Client: The target is the HTH LytTR-type domain-containing protein from Chitinophaga caeni: MVERAHVRTGATGTVPPTAHPDIVLITRHYYVVIENIAYFYRDGNNVFIRLITSEDYILNQSLDAIEPRLDKRYFSRVPRYMIANHDAINAYHPLKQGKLGLTLRPEYREPVYVSKPTARKFKQWFEV

The starting binder is this minibinder: MSAKERFKEAMEEIVRLLRQGGDPKEIALKVLADFGFDDIDNIKVEVEPDGDIITVEALDYDPESEDEDGYVYIRAQILLIN

The predicted pose of the binder on its target:
Amino acid sequence: MVERAHVRTGATGTVPPTAHPDIVLITRHYYVVIENIAYFYRDGNNVFIRLITSEDYILNQSLDAIEPRLDKRYFSRVPRYMIANHDAINAYHPLKQGKLGLTLRPEYREPVYVSKPTARKFKQWFEV
Amino acid sequence: MSAKERFKEAMEEIVRLLRQGGDPKEIALKVLADFGFDDIDNIKVEVEPDGDIITVEALDYDPESEDEDGYVYIRAQILLIN
């Protein structure tokens, strides 16, 4: 399945011309070691992975689909839009109304919170 | 180099070769052997039915291990993301 076209080096060694600079006809398989994923996150209609290196890639699965396949010792659903690697969470701090604020590495573009209903479960998981 | 360090390097090489194409199980077994994980009874490579997760396990001797028999169990997973 082709999700995105990539630059192809043809027989002449040149990039084929395109109507759009980012569209090419090459399909590439991309693999990552799961332990190097800092967190999975939903943004709009897409799910992304962010590596510990801060690189982002699109994942062709929902968070609900990937979550049961991950080692729960190392990954936990934090807000509903994110599954975080234990090692990507530097700290948490209590907030008003029973929420927790998370400090992530790499930093996410907006504040990340754990909701009141899940805060106890999160603490138990994170502090093991 | 420890078993854990050799395994980490092997996993990075497996990923590099997988990006070039080929059968995941064949690539993983070959790379594991190249990094000293060549006892078939002590390694396991499993590709999930969807083909998108590869689980690699090794049991290897580490003289610095605190385990009674000196063996360490090591596991990692590789995810196909496109």
């Amino acid at each position: 399945m082709v999700e995105r076209a990539h630059v192809r080096t043809g027989a002449t060694g040149t990039v084929p011309p395109t109507a759009h600079p980012d569209i090419v006809l090459i399909t590439r398989h991309y693999y990552v070691v799961i332990e190097n994923i800092a967190y999975f996150y939903r943004d709009g209609n897409n799910v992304f992975i962010r590596l510990i290196t801060s690189e982002d890639y699109i994942l062709n699965q929902s968070l609900d689909a990937i979550e049961p396949r991950l080692d729960k010792r190392y990954f936990s659903r934090v807000p509903r839009y994110m599954i975080a690697n234990h090692d990507a969470i530097n700290a948490y701090h209590p907030l008003k109304q029973g929420k927790l604020g998370l400090t992530l590495r790499p930093e996410y573009r907006e504040p990340v919170y754990v909701s009141k209903p899940t805060a106890r479960k999160f603490k138990q998981w994170f502090e093991v | 180099m420890s078993a854990k360090e050799r395994f980490k390097e092997a996993m990075e090489e497996i990923v590099r070769l997988l990006r070039q194409g080929g059968d995941p199980k064949e690539i993983a077994l070959k790379v594991l052997a190249d990094f000293g994980f060549d006892d078939i009874d002590n390694i396991k490579v499993e590709v999930e039915p969807d083909g998108d997760i590869i689980t690699v396990e090794a049991l290897d001797y580490d003289p610095e291990s605190e385990d009674e028999d000196g063996y360490v169990y090591i596991r990692a997973q590789i995810l196909l993301i496109n």

Consultant: All structures and binding outcomes here are computed, not measured.

Client: What happens with Glu48Asp, Leu79Phe and Leu80Asp in the binder?

Consultant: Glu48 forms a salt bridge with target Arg69. Leu79 pairs backbones with target Val32 and touches Ile34, while Leu80 lies against target His29 and Tyr31. Predicted binding is far weaker, with no reliable placement of the binder. A charge beside those rings may be costly, but no mutation is isolated.

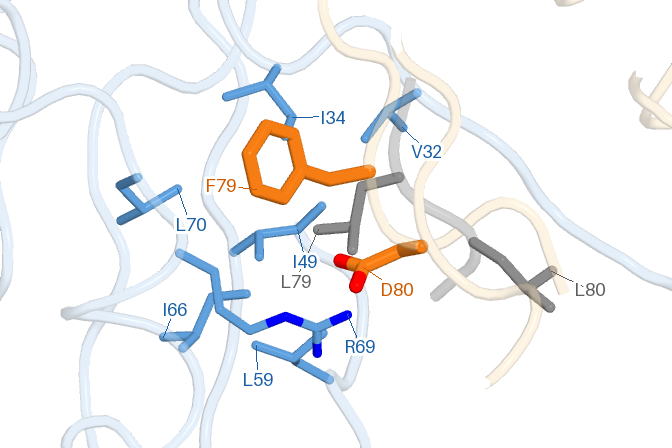
Leu79Phe and Leu80Asp overlaid on the earlier pose near target Val32 and Ile34, with old side chains gray, new ones orange and target residues blue. These views use one predicted model apiece and draw its polar contacts as dashes; the text counts only contacts that most of the models share.

Client: And Ile53Gln?

Consultant: Ile53, on the binder's second strand, rests against target Arg69. The variant ranks far worse, and its position is uncertain. Glutamine probably lacks the branched, nonpolar shape that suits the strand and arginine's carbon chain.

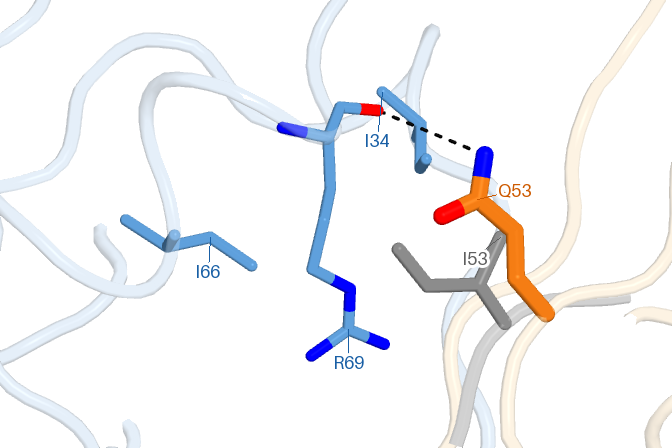
Ile53Gln near target Ile34, Ile66 and Arg69.

Client: What about Leu80Phe?

Consultant: Leu80, on the third strand, touches target His29 and Tyr31. Predicted binding is essentially unchanged, so the starting design stays. Phenylalanine meets both rings, although binder Ile54 loses Tyr31. There seems to be room for a larger hydrophobic group.

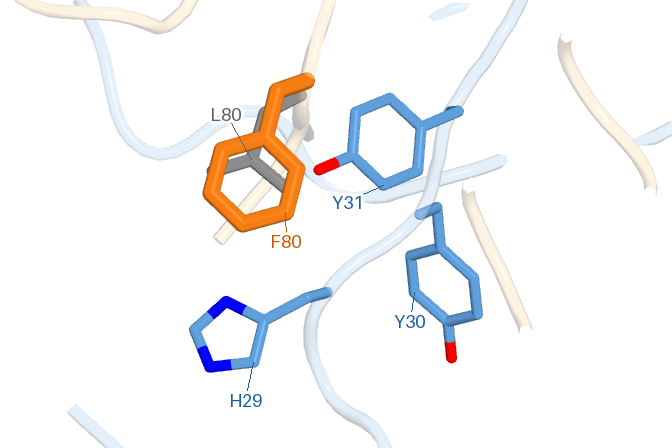
Leu80Phe beside target His29 and Tyr31.

Client: How do Leu18Ile, Ile54Leu and Ile81Pro fare?

Consultant: Leu18 and Ile54 touch target Tyr31. Ile81 pairs backbones with target Tyr30 and also contacts Val32, Ile49 and Tyr57. The predicted loss is large, and no dependable complex emerges. Proline has no backbone hydrogen to donate, making it a suspect, though the others may contribute.

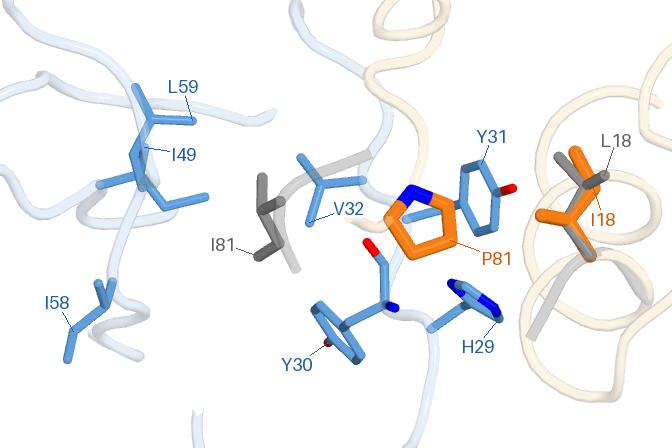
Ile81Pro and Leu18Ile overlaid on the earlier pose near target Tyr30, Tyr31 and Val32.

Client: What does Asp52Glu do?

Consultant: Asp52, in a loop, hydrogen-bonds to target Gln61 and forms a salt bridge with Arg69. The mutation is predicted to improve binding and is carried forward. Both contacts persist, perhaps with better geometry from the longer side chain, even though binder Arg75 now sits near the like-charged target Arg73.

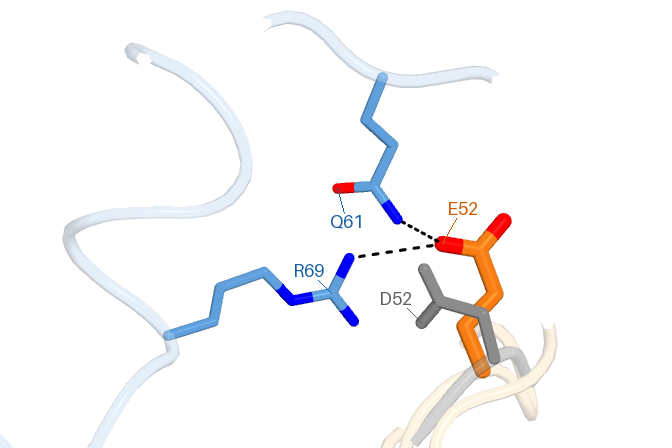
Asp52Glu with target Gln61 and Arg69.

Client: And Leu18Phe?

Consultant: Leu18, on the first helix, leans on target Tyr31. The variant comes out far behind in the prediction. Phenylalanine still touches Tyr31, binder Ile54 loses it, and binder Asn82 gains a hydrogen bond to target His29. Crowding is plausible, but Leu80Phe loses the same Ile54 contact harmlessly.

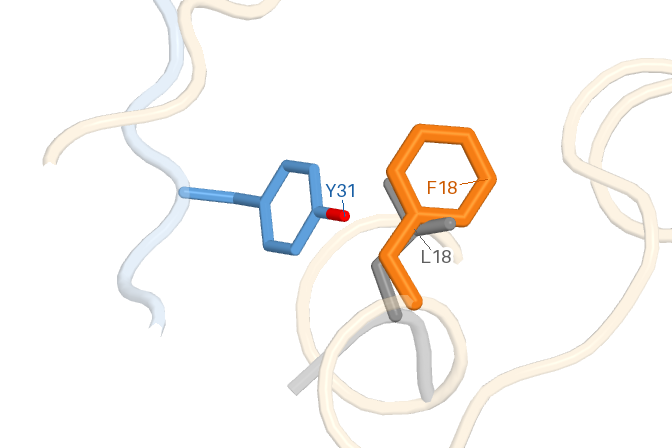
Leu18Phe beside target Tyr31.

Client: What about Arg19Asn?

Consultant: Arg19, on the same helix, hydrogen-bonds to the backbone of target Tyr31. Predicted binding is stronger, making this the best design so far. Asparagine keeps that bond and nestles against target Tyr30 and Tyr31, while binder Val15 gains target Val32. The shorter side chain may let the helix settle more snugly.

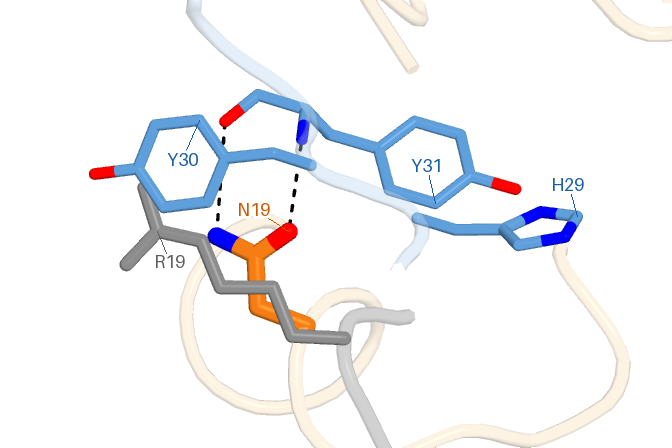
Arg19Asn near target Tyr30 and Tyr31.

Client: Suppose we combine Asp50Glu, Ile54Val and Leu80Ile?

Consultant: Asp50 pairs with target Arg69, Ile54 touches target Tyr31, and Leu80 meets target His29 and Tyr31. Together they rank far worse. Positions 50 and 80 keep their partners, but Val54 has no lasting contact and binder Ile81 loses target Leu59. Looser packing may be responsible, with no single culprit identifiable.

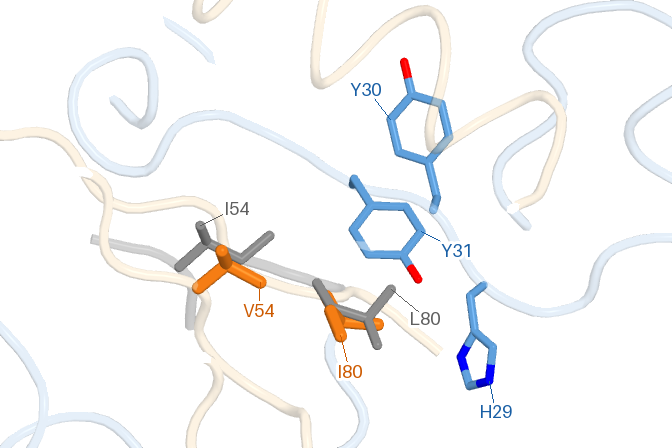
Leu80Ile and Ile54Val near target His29 and Tyr31.

Client: And Asn82Gln?

Consultant: Asn82, the binder's C-terminal residue, only grazes target Arg28, His29, Tyr30 and Asn60. The variant ranks about level and is not kept. Glutamine merely brushes target Glu3, so neither amide appears to contribute much.

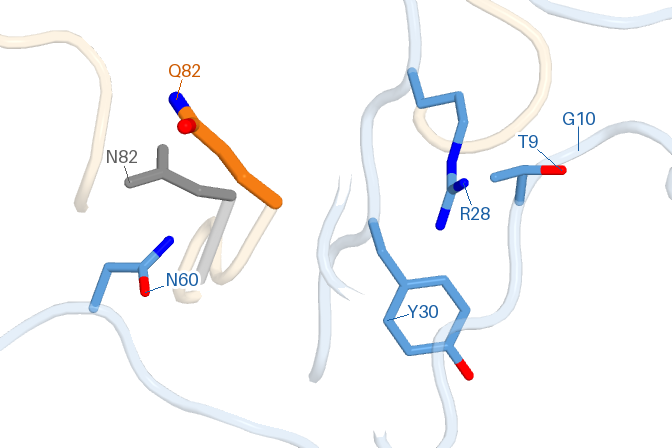
Asn82Gln near target Arg28, Tyr30 and Asn60.

Client: How does Val15Leu fare?

Consultant: Val15, on the first helix, sits against target Tyr31 and Val32. The result is a large predicted loss. Leucine keeps both contacts, but binder Asn19 no longer packs against Tyr31. The extra bulk may hold the helix away from the target strand.

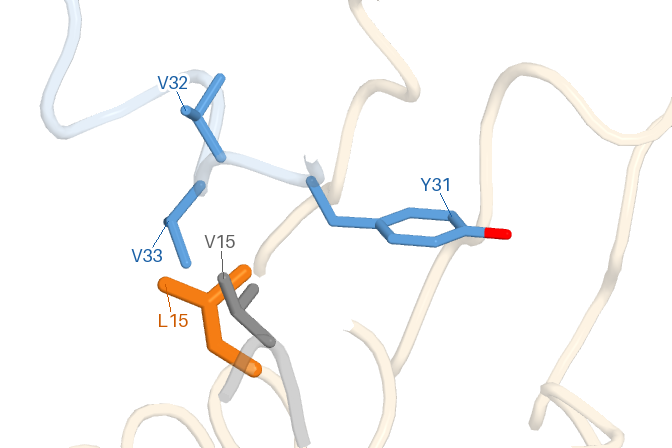
Val15Leu beside target Tyr31 and Val32.

Client: What about Gln77Tyr?

Consultant: Gln77, on the third strand, touches target Ile34 and makes backbone hydrogen bonds with it and Glu35. Predicted binding is much weaker. The Ile34 contacts survive, but the binder shifts, the Glu35 bond goes, and binder Ile81 loses target Leu59. The ring may be hard to accommodate.

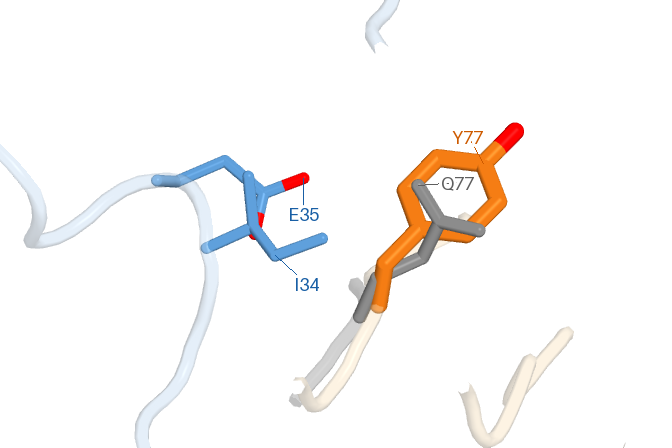
Gln77Tyr beside target Ile34 and Glu35.

Client: And Asn19Gln, Arg75His and Gln77Val together?

Consultant: Asn19 engages target Tyr30 and Tyr31, Arg75 skims target Glu35 and Asp71, and Gln77 holds target Ile34 and Glu35. This is predicted to impair binding severely, leaving no trustworthy arrangement. Disturbing both the helix and strand contacts may be too much, though the effects cannot be separated.

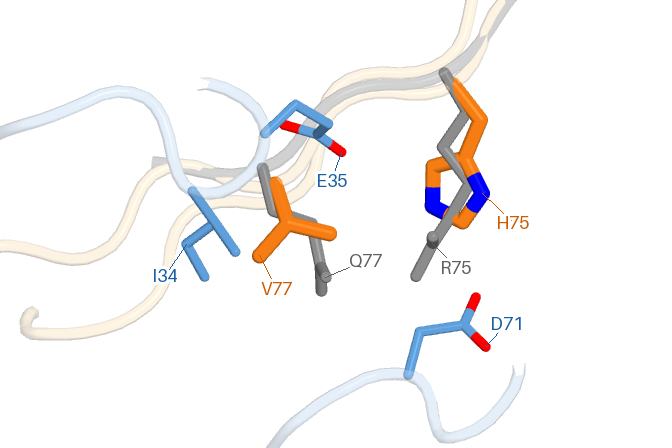
Gln77Val and Arg75His overlaid on the earlier pose near target Ile34, Glu35 and Asp71.

Client: What follows from Glu48Asp, Leu79Gln and Asn82Ile?

Consultant: Glu48 pairs with target Arg69, and Asn82 makes only glancing contacts. Leu79 bonds to the backbone of target Val32 and touches Ile34 and Ile66. The variant ranks far worse, without a credible binding position. A polar amide probably suits those isoleucines poorly, but Glu48Asp also appears in the first variant and could matter.

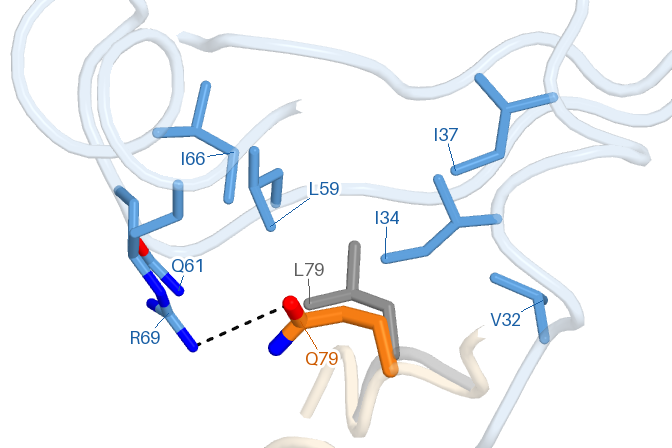
Leu79Gln near target Val32, Ile34 and Ile66.

Client: What about Asp60Glu, Ala76Gly and Asn82Gln?

Consultant: Asp60, on the second strand, has no consistent target partner. Ala76 just brushes target Glu35, and Asn82 grazes target Tyr30 and Asn60, among others. The combination comes out ahead in the prediction and becomes the best design so far. Glu60 still has no partner, Gly76 brushes Glu35, and Gln82 skims target Met1, Tyr30, Ile58 and Asn60. These contacts do not explain the gain, and Asn82Gln alone is neutral.

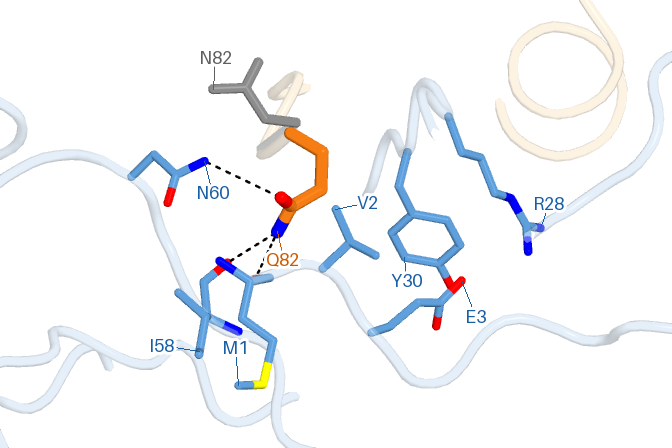
Asn82Gln near target Met1, Tyr30, Ile58 and Asn60.

Client: And Gln77Leu, Ile78Leu and Leu79Val?

Consultant: Along the third strand, Gln77 holds target Ile34 and Glu35, Ile78 touches target Tyr31, and Leu79 pairs with target Val32 while contacting Ile34, Phe40 and Ile66. Predicted binding is far weaker. The binder shifts, Leu77 reaches target Arg69, and Leu78 trades Tyr31 for target Val33. Val79 keeps only its backbone pairing, and binder Glu52 loses its salt bridge. New backbone bonds elsewhere apparently cannot offset these losses.

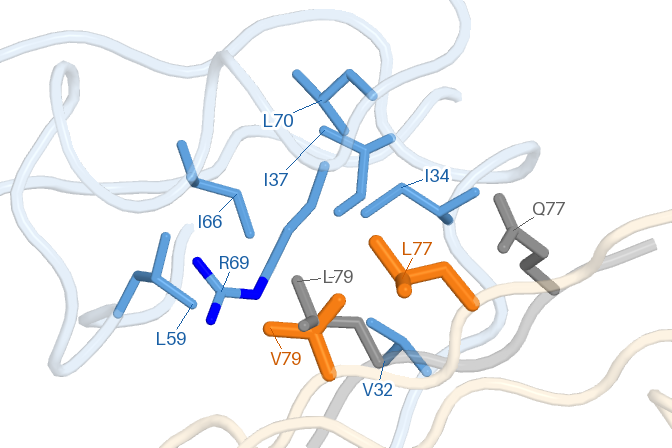
Leu79Val and Gln77Leu near target Val32, Ile34, Ile66 and Arg69.

Client: How about Ile53Val, Ile78Val and Ile81Met?

Consultant: Ile53 touches target Arg69, and Ile78 target Tyr31. Ile81 pairs with target Tyr30 and contacts Val32, Ile49, Tyr57 and Leu59. There is a large predicted loss, with the binder's placement unresolved. Two shorter side chains and a more flexible one may together loosen the fit.

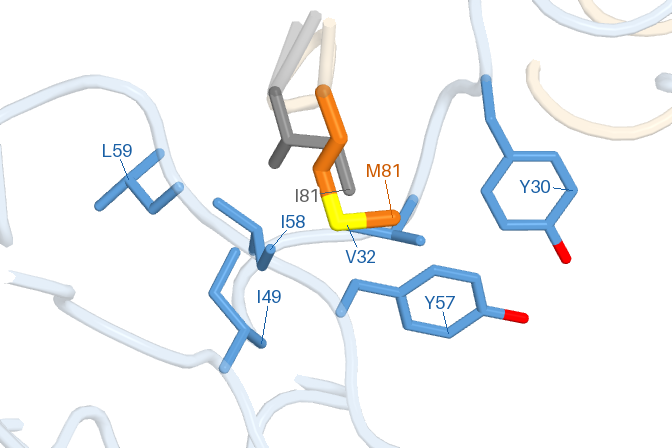
Ile81Met among target Tyr30, Val32, Ile49, Tyr57 and Leu59.

Client: What does Gln77Phe do?

Consultant: Gln77 lies against target Ile34, with backbone bonds to it and Glu35. The variant falls far behind in the prediction. Phenylalanine retains all these contacts, so they leave the loss unexplained. Taken with tyrosine, it suggests that aromatic rings suit this position poorly.

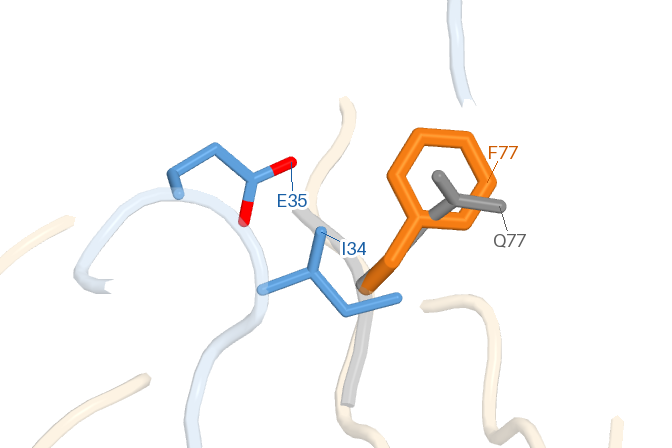
Gln77Phe beside target Ile34 and Glu35.

Client: And Asp50Gly, Glu52Asp and Ile78Leu?

Consultant: Asp50 and Glu52 form salt bridges with target Arg69, Glu52 also bonds to target Gln61, and Ile78 touches target Tyr31. Predicted binding is weaker. Gly50 loses its bridge, Asp52 keeps both partners, and Leu78 again switches to target Val33. Binder Val15 loses Val33, and binder Asn19 its packing against Tyr31. Each mutation could contribute, including the reversal of the earlier gain at 52.

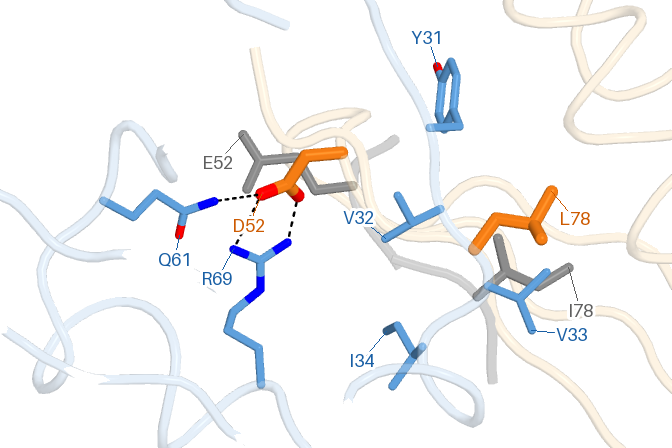
Ile78Leu and Glu52Asp near target Tyr31, Val33, Gln61 and Arg69.

Client: Which design is best overall?

Consultant: The one carrying Arg19Asn, Asp52Glu, Asp60Glu, Ala76Gly and Asn82Gln ranks far better than the start, with a confidently predicted interface. Its sequence is: MSAKERFKEAMEEIVRLLNQGGDPKEIALKVLADFGFDDIDNIKVEVEPDGEIITVEALEYDPESEDEDGYVYIRGQILLIQ

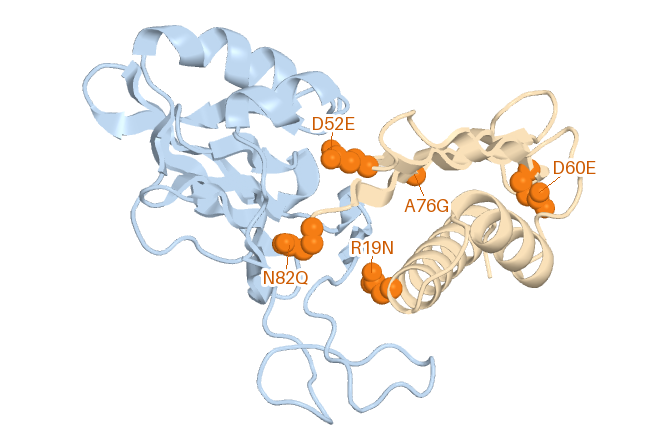
The whole final complex, with the target pale blue, the binder pale orange and side chains differing from the start as orange spheres.

Client: What does this target want from a binder?

Consultant: The predictions favor backbone pairing from binder Gln77, Leu79 and Ile81 to target Ile34, Val32 and Tyr30, with hydrophobic side chains at 79 and 81 against the neighboring nonpolar surface. Around target Tyr31, they favor binder Val15, Leu18, Ile54 and Ile78, a short polar Asn19, and leucine or phenylalanine at 80. Target Arg69 is best met by binder Ile53 and the acidic Glu48, Asp50 and Glu52, with glutamate preferred to aspartate at 52.

Single mutations argue against extra bulk at 15 and 18, glutamine at 53 and aromatic rings at 77. Polar residues at 79 or 80, proline at 81 and shortened hydrophobic side chains also look unfavorable, though that evidence comes only from combinations.